Target, a DUF3718 domain-containing protein from Vibrio: MRTMIILLLLIASHSAYAYDDSKRYKAAKFYKNKAQSAVSNSKANLKGECQLMLTMQHIDRKYAQLKRITHIGSPKICKIAKNKLKSYLNKSTRYDVTEKYLRIEVSRWD

Starting design, a 64-residue minibinder: MKIIITESDVKNKKIFLGNNVINPDDPDISLEEAVEIAVNWIEFLGKSLVGFKKKGKSYELTFV

Predicted structure:
Amino acid sequence: MRTMIILLLLIASHSAYAYDDSKRYKAAKFYKNKAQSAVSNSKANLKGECQLMLTMQHIDRKYAQLKRITHIGSPKICKIAKNKLKSYLNKSTRYDVTEKYLRIEVSRWD
Amino acid sequence: MKIIITESDVKNKKIFLGNNVINPDDPDISLEEAVEIAVNWIEFLGKSLVGFKKKGKSYELTFV
Repeated sequence: MRTMIILLLLIASHSAYAYDDSKRYKAAKFYKNKAQSAVSNSKANLKGECQLMLTMQHIDRKYAQLKRITHIGSPKICKIAKNKLKSYLNKSTRYDVTEKYLRIEVSRWD
Repeated sequence: MKIIITESDVKNKKIFLGNNVINPDDPDISLEEAVEIAVNWIEFLGKSLVGFKKKGKSYELTFV
């Protein structure tokens, strides 16, 4: 009985893989908060989601610049999120992990 | 599913991942960088890359 419960919990953990990095990396949380706020504050009536992939380029061991934004999702939501994040292009943030790509998702359901 | 990424796709700044379109913004990227981005998008979308072939000036990616 206990062994089956442990196995089911492990399966549920794998099934709940988060593709959004905002709970894993502070930089992803920062960019997500900015993009999500822009989407949430838009006057437009919006429904859908946008997945964005942010390319980070290290300038040293502890700092990286945002170098590229790619996205898949609702065109209007993605445009708002991307336009907000463009203000961070080529700007440094603390990023002391090796992952080159940050993955965030923003959404709005009116 | 299979996708093919060509130098023309990169020049036109349109990378198709099935029915999804990855729009790399400025600056321009190389074919190899575009392929790397596509592989990472496959993972982000919850798919697994199962085939990778370079065919001259293009790349064929197979994923499930």

The site centres on target strands carrying Gln51 to Met53, Arg68 to Ile72 and Tyr101 to Ile104, where hydrophobic side chains lie among basic ones. The binder meets it with its third strand, its second helix and the loop between them. All structures and binding effects here are model predictions, and experiments might show otherwise. Each round modifies the incumbent, the best design so far.

Does binding survive Ile29Leu and Phe44Ile intact, given that the binder's loop residue Ile29 touches target Arg68 and its helix residue Phe44 rests on target Tyr19, Gln51, Met53 and Arg103?

No, predicted binding weakens, and the starting design stays. The variant has no reliable placement on the target. Losing the broad ring at position 44 is a plausible cause, though the two substitutions cannot be separated.

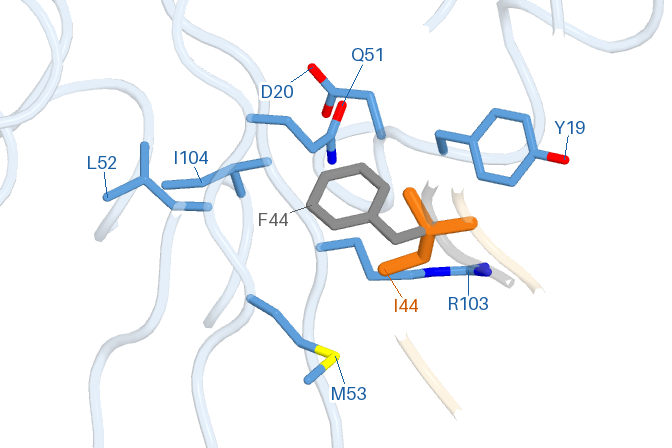
Phe44Ile near target Tyr19, Met53 and Arg103, with the old side chain gray, the new one orange and target residues blue. Each close-up shows one of several predicted models, with close polar atoms joined by dashes; the text counts only contacts that most of the models share.

Does Phe44Trp, which enlarges the ring lying against those same four target residues, favour binding or disfavour it?

The prediction favours it, and this variant becomes the incumbent. Trp44 packs against target Gln51, Leu52, Met53, Arg103 and Ile104 and hydrogen-bonds to the backbone of Tyr19, while binder Glu33 gains packing with target Arg68. The indole probably helps by offering more surface and an NH donor that phenylalanine lacks.

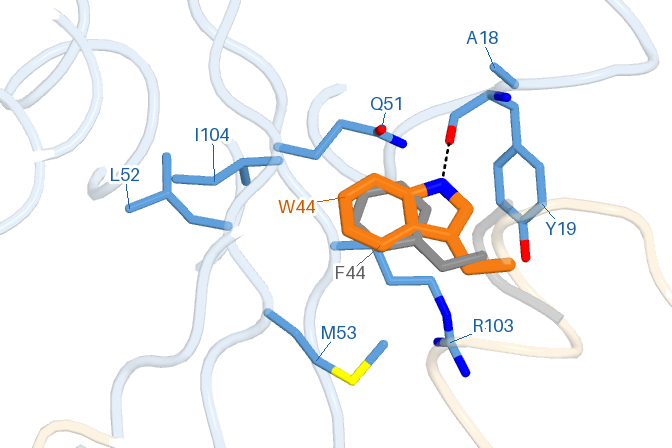
Phe44Trp among target Tyr19, Leu52, Arg103 and Ile104.

Where does the variant with Asn23Gln and Ile37Val stand relative to the incumbent, whose strand residue Asn23 touches target His71 and whose helix residue Ile37 meets target Thr70 and Tyr101?

Behind it in predicted binding. Gln23 keeps the His71 contact and adds a hydrogen bond between the backbones, but Val37 reaches only Thr70, and binder Glu33 loses its packing with target Arg68. Valine may be too short to span the two target strands.

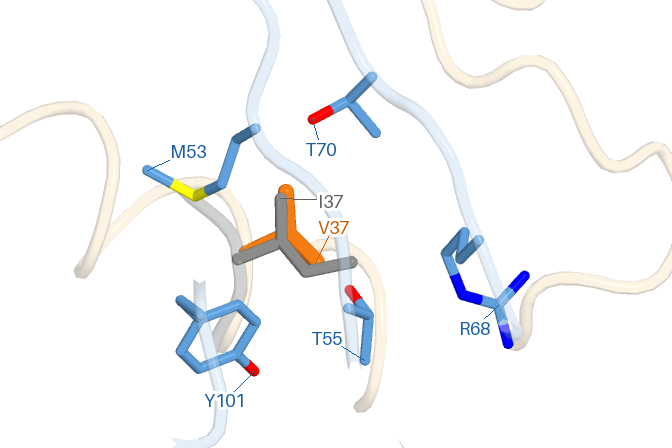
Ile37Val beside target Thr70 and Tyr101.

In which direction do Asn23Ser and Trp44Met push binding, when Asn23 lies against target His71 and Trp44 bonds to target Tyr19 while covering the patch around Met53 and Arg103?

Steeply downward, by prediction. The binder shifts and its Asp26 and Glu33 stop packing against target Arg68. Ser23 only grazes target His71 and Lys82, and Met44 contacts just Tyr19 and Arg103. A flexible chain seems a poor replacement for the indole, although serine may share the blame.

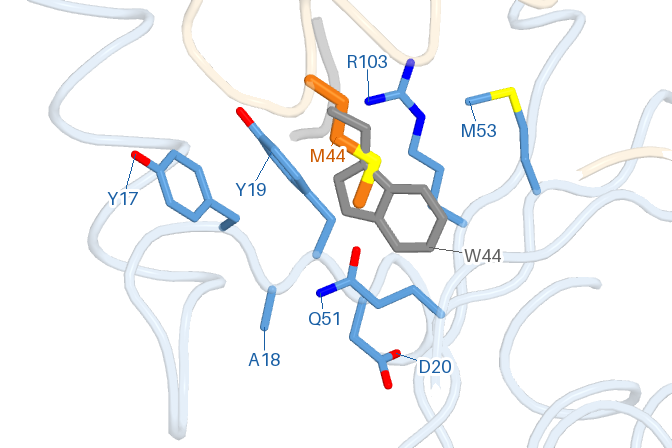
Trp44Met with target Tyr19, Gln51, Met53 and Arg103.

Does binding survive Ile37His intact, where the binder's isoleucine sits against target Thr70 and Tyr101?

No, it is predicted to weaken greatly. His37 touches the same two residues, and the loss of packing between binder Glu33 and target Arg68 hardly explains so large a drop. Perhaps a flat, polar ring is costly to bury where a branched hydrocarbon fits.

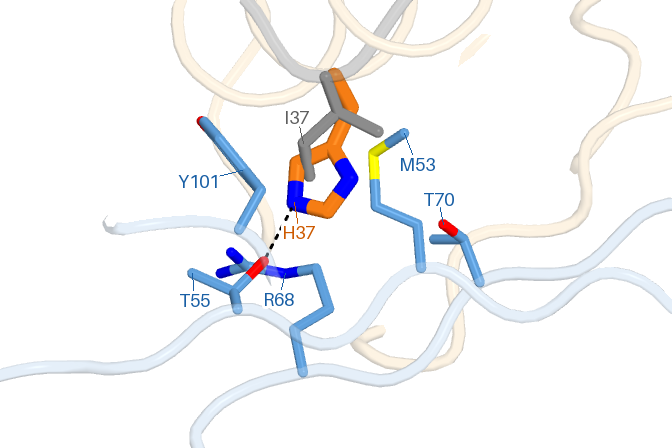
Ile37His next to target Met53, Thr70 and Tyr101.

Does Ile29Lys, at the binder loop position that leans on target Arg68, favour binding or disfavour it?

It disfavours binding in the model. Lys29 still lies against Arg68, bringing two positive charges together, and binder Glu33 no longer packs there. Repulsion is the likely cost.

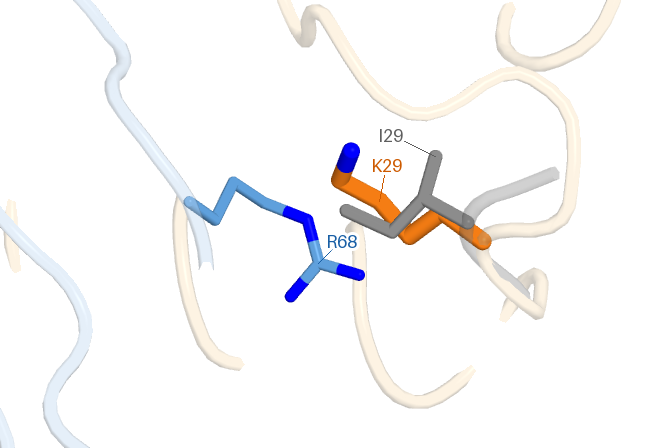
Ile29Lys beside target Arg68.

Where do Ile37Trp and Trp44Leu leave the design relative to the incumbent, in which Ile37 touches target Thr70 and Tyr101, and Trp44 reaches from target Tyr19 across Met53 to Ile104?

Far behind in computed binding, with no dependable bound arrangement. Tryptophan may crowd position 37 while leucine underfills position 44, but there are no contacts to confirm either idea.

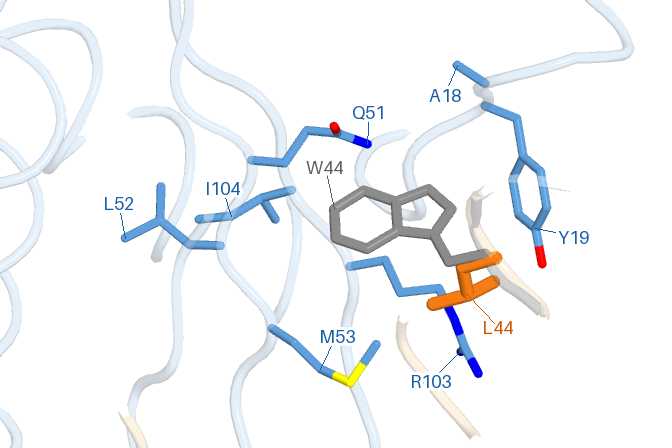
Trp44Leu, with the variant laid onto the earlier design's pose, near target Tyr19, Met53 and Arg103.

In which direction do Asn23Tyr and Trp41Thr push binding? Binder Asn23 touches target His71, while Trp41, on the second helix, covers target Gln51 to Met53 and Thr70 to Ile72 and hydrogen-bonds to Thr70.

Sharply downward in the prediction, which cannot place the binder with confidence. Threonine is presumably too small to bridge both strands, though the tyrosine could also contribute.

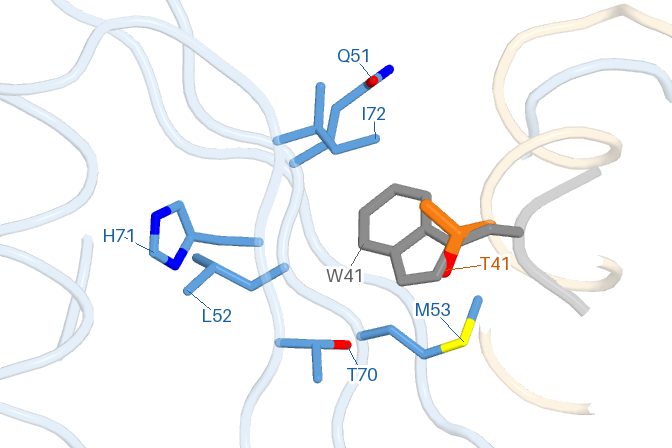
Trp41Thr facing target Gln51 to Met53 and Thr70 to Ile72.

Does binding survive Trp41Met alone, which replaces that same strand-bridging ring with a flexible hydrophobic chain?

No, modelled binding falls a long way. Met41 retains most of the neighbours but loses target Leu52 and the hydrogen bond to Thr70. Binder Trp44 picks up target Ala18, while binder Asp25 loses its salt bridge to target Lys86. Hydrophobicity alone appears insufficient at position 41 without the indole's shape and donor.

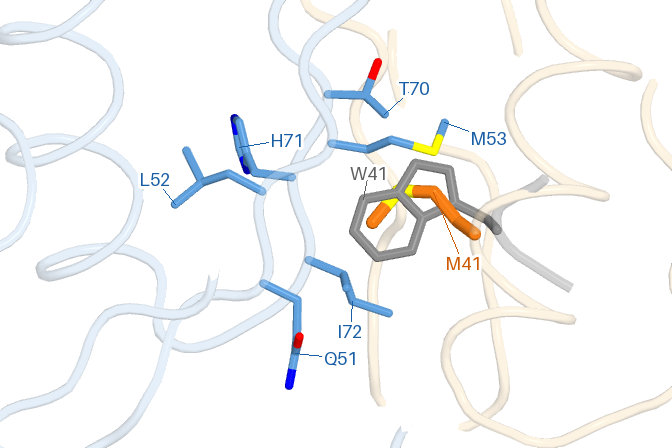
Trp41Met against target Leu52, Met53, Thr70 and Ile72.

Do Ile22Arg and Asn40Tyr favour binding or disfavour it, given that the binder's strand residue Ile22 rests on target Thr70 and Ile72 and its helix residue Asn40 on target Met53 and Tyr101?

They strongly disfavour predicted binding, and no trustworthy complex emerges. Arginine would put charge into a largely hydrophobic contact, and tyrosine may be too bulky. Either could be responsible.

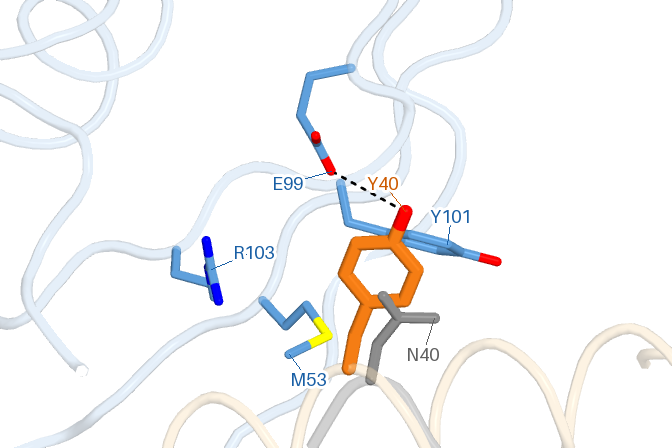
Asn40Tyr near target Met53, Glu99, Tyr101 and Arg103.

Where does the variant with Asn23Leu and Trp44Met stand against the incumbent, where Asn23 meets target His71 and Trp44 holds the target's Tyr19 backbone and the surface around Met53?

Far behind, as computed. Leu23 merely brushes target Thr70, and Met44 again contacts only target Tyr19 and Arg103. Two similar results cast suspicion on the methionine, but both rounds also give up packing against His71.

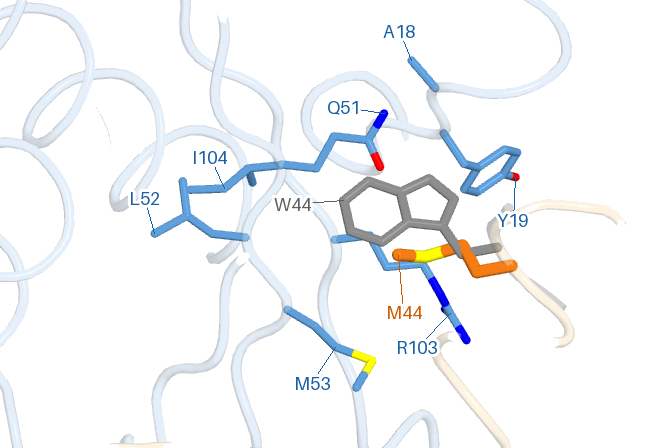
Trp44Met among target Tyr19, Met53, Arg103 and Ile104.

In which direction do Asn23Glu and Pro24Phe push binding, on the binder strand where Asn23 contacts target His71 and Pro24 scarcely reaches target Ile69 and Thr70?

Strongly upward in the model, and both substitutions join the incumbent. Glu23 packs against His71 and forms a backbone-to-backbone hydrogen bond with it, while Phe24 settles on Thr70. Replacing proline restores a backbone NH and may let the strand pair more easily, and glutamate may suit the basic surroundings. Neither can take sole credit, and Gln23 makes the same backbone bond in a variant that loses ground.

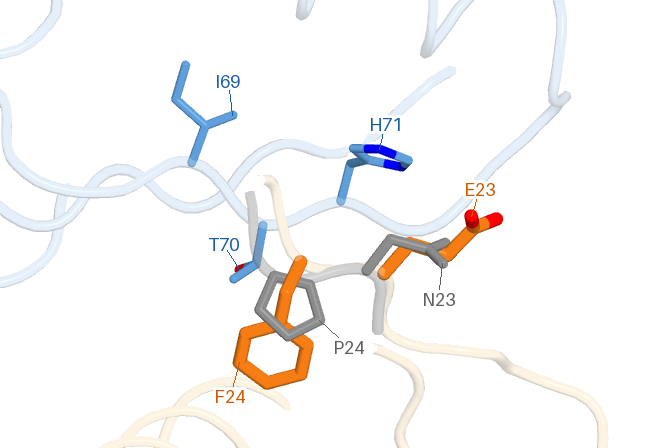
Asn23Glu and Pro24Phe alongside target Ile69, Thr70 and His71.

Does binding survive Asp26Glu and Asn40Ile intact, now that binder Asp26 forms a salt bridge from the loop to target Arg68, with Asn40 against target Met53 and Tyr101?

No, it is expected to weaken. Glu26 only skims target Arg68 and Leu89, while Ile40 keeps both neighbours. Other contacts reshuffle: binder Ile37 trades target Tyr101 for Met53, for instance, and binder Asp25 gains a salt bridge to target Lys82. The cost may lie in the lost Arg68 bridge or in removing a polar group at position 40.

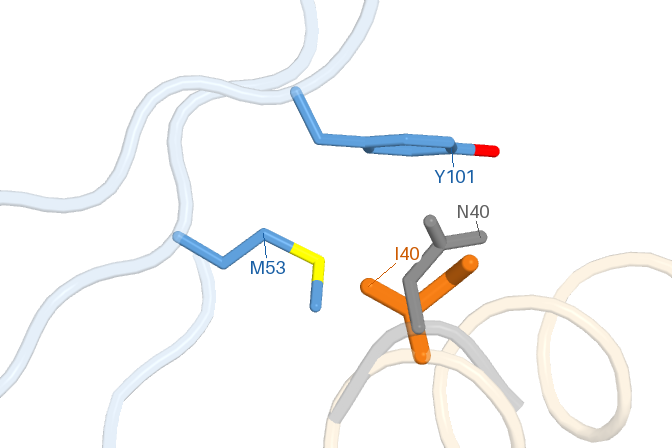
Asn40Ile beside target Met53 and Tyr101.

Do Asp25Thr and Leu49Asn favour binding or disfavour it? The binder's loop residue Asp25 touches target Ile69 and Lys82 and hydrogen-bonds to the Ile69 backbone, while Leu49, on its fourth strand, has no lasting target contact.

Neither, it seems: predicted binding is about the same, and the incumbent stays. Thr25 keeps the Ile69 interactions, adds a bond between the backbones and touches target Lys86 in place of Lys82. Asn49 remains out of contact. Preserving the link to Ile69 may matter more here than keeping the charge.

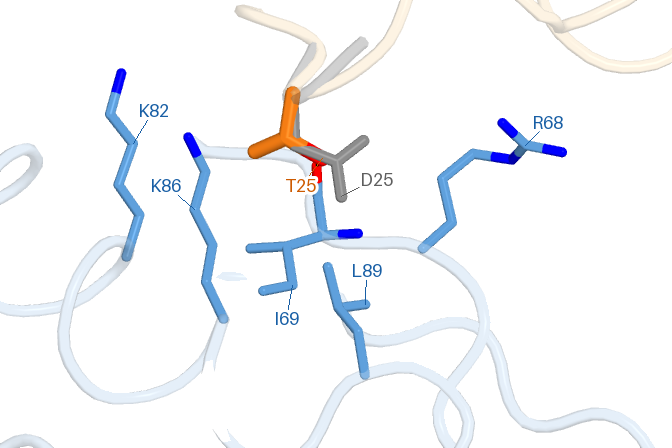
Asp25Thr near target Ile69, Lys82 and Lys86.

Where do Asp28Asn and Asn40Glu place the design relative to the incumbent, whose loop residue Asp28 just grazes target Arg68 and whose Asn40 lies on target Met53 and Tyr101?

Ahead in predicted binding, so both are carried forward. Asn28 still hardly meets Arg68. Glu40 keeps the packing and adds a salt bridge to target Arg103, which plausibly outweighs its nearness to the negative target Glu99 and the loss of binder Asp26's bridge to Arg68. The share due to each substitution is unknown.

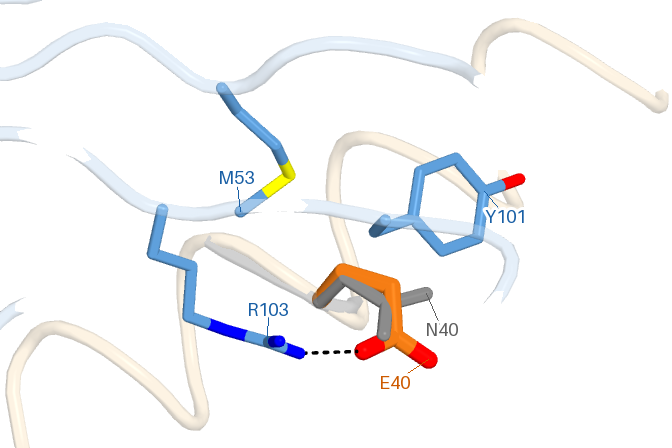
Asn40Glu with target Met53, Tyr101 and Arg103.

In which direction do Glu33Gln and Glu40Leu push binding, when these binder helix glutamates pair with target Arg68 and Arg103 respectively?

Far downward, the model predicts. Gln33 makes only glancing contact with Arg68, and Leu40 rests on target Met53 and Tyr101 without a salt bridge. Binder Glu36 also loses its bridge to target Lys100 and its packing with Tyr101, and binder Ile22 comes off target Thr70. Neutralising both acids probably loosens the helix's hold on the basic residues.

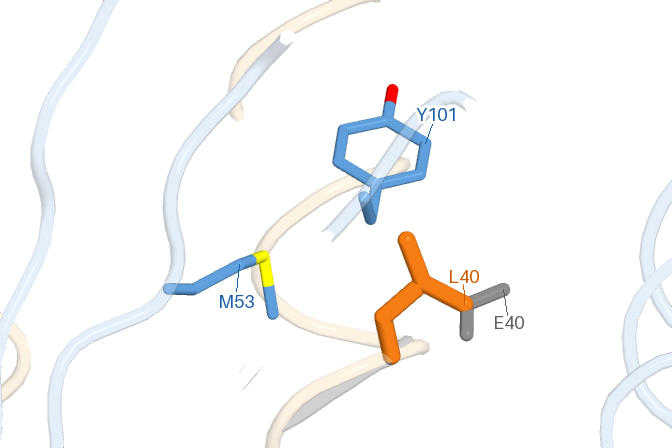
Glu40Leu, with the old binder laid onto the new pose, beside target Met53 and Tyr101.

Does binding survive Ser8Lys intact, on the binder's first helix, where the serine makes no persistent target contact?

Yes, predicted binding is essentially unchanged, and the substitution is not kept. Lys8 also finds no stable partner, presumably because it lies too far from the interface.

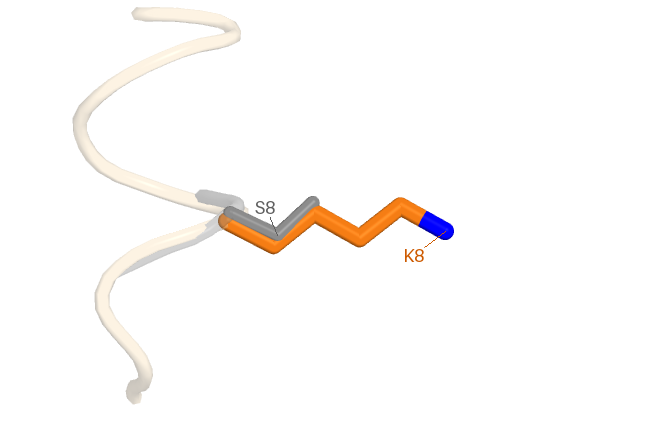
Ser8Lys, with no target residue near enough to draw.

Does pairing Ser8Lys with Val10Ile, at another first-helix position that does not engage the target, favour binding or disfavour it?

Neither, as far as the prediction shows, so the incumbent stands. Both new side chains remain without steady target contacts, which likely explains the indifference.

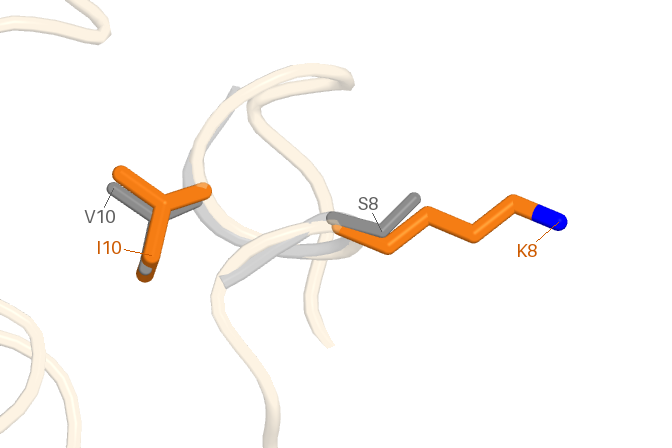
Ser8Lys and Val10Ile, with no target residue within drawing range.

The best design overall carries Asn23Glu, Pro24Phe, Asp28Asn, Asn40Glu and Phe44Trp. Its interface is modelled with confidence, and it is predicted to bind far better than the start: MKIIITESDVKNKKIFLGNNVIEFDDPNISLEEAVEIAVEWIEWLGKSLVGFKKKGKSYELTFV

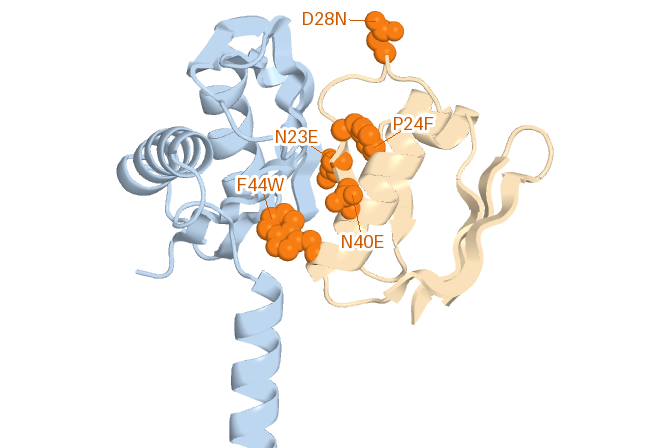
The whole final complex, with the target pale blue, the binder pale orange and side chains that differ from the start as orange spheres.

What does this target want from a binder?

The predictions favour two tryptophans on the binder's second helix, each combining broad packing with a hydrogen bond: Trp41 to target Thr70 and Trp44 to the target's Tyr19 backbone. Nearby, they favour isoleucine at position 37, spanning target Thr70 and Tyr101. Along the binder's strand and loop, the favoured design has Ile22 against target Thr70 and Ile72, Glu23 together with Phe24, and backbone hydrogen bonds from positions 23 and 25 to target His71 and Ile69. Around this core, binder Glu33, Glu36 and Glu40 complement target Arg68, Lys100 and Arg103.

The predictions argue against smaller, non-aromatic side chains at binder positions 41 and 44, histidine at 37, positive charge at 29 and neutralising 33 and 40 together, although the evidence against shrinking position 44 comes only from paired substitutions. The changes tried away from the interface bring no predicted benefit.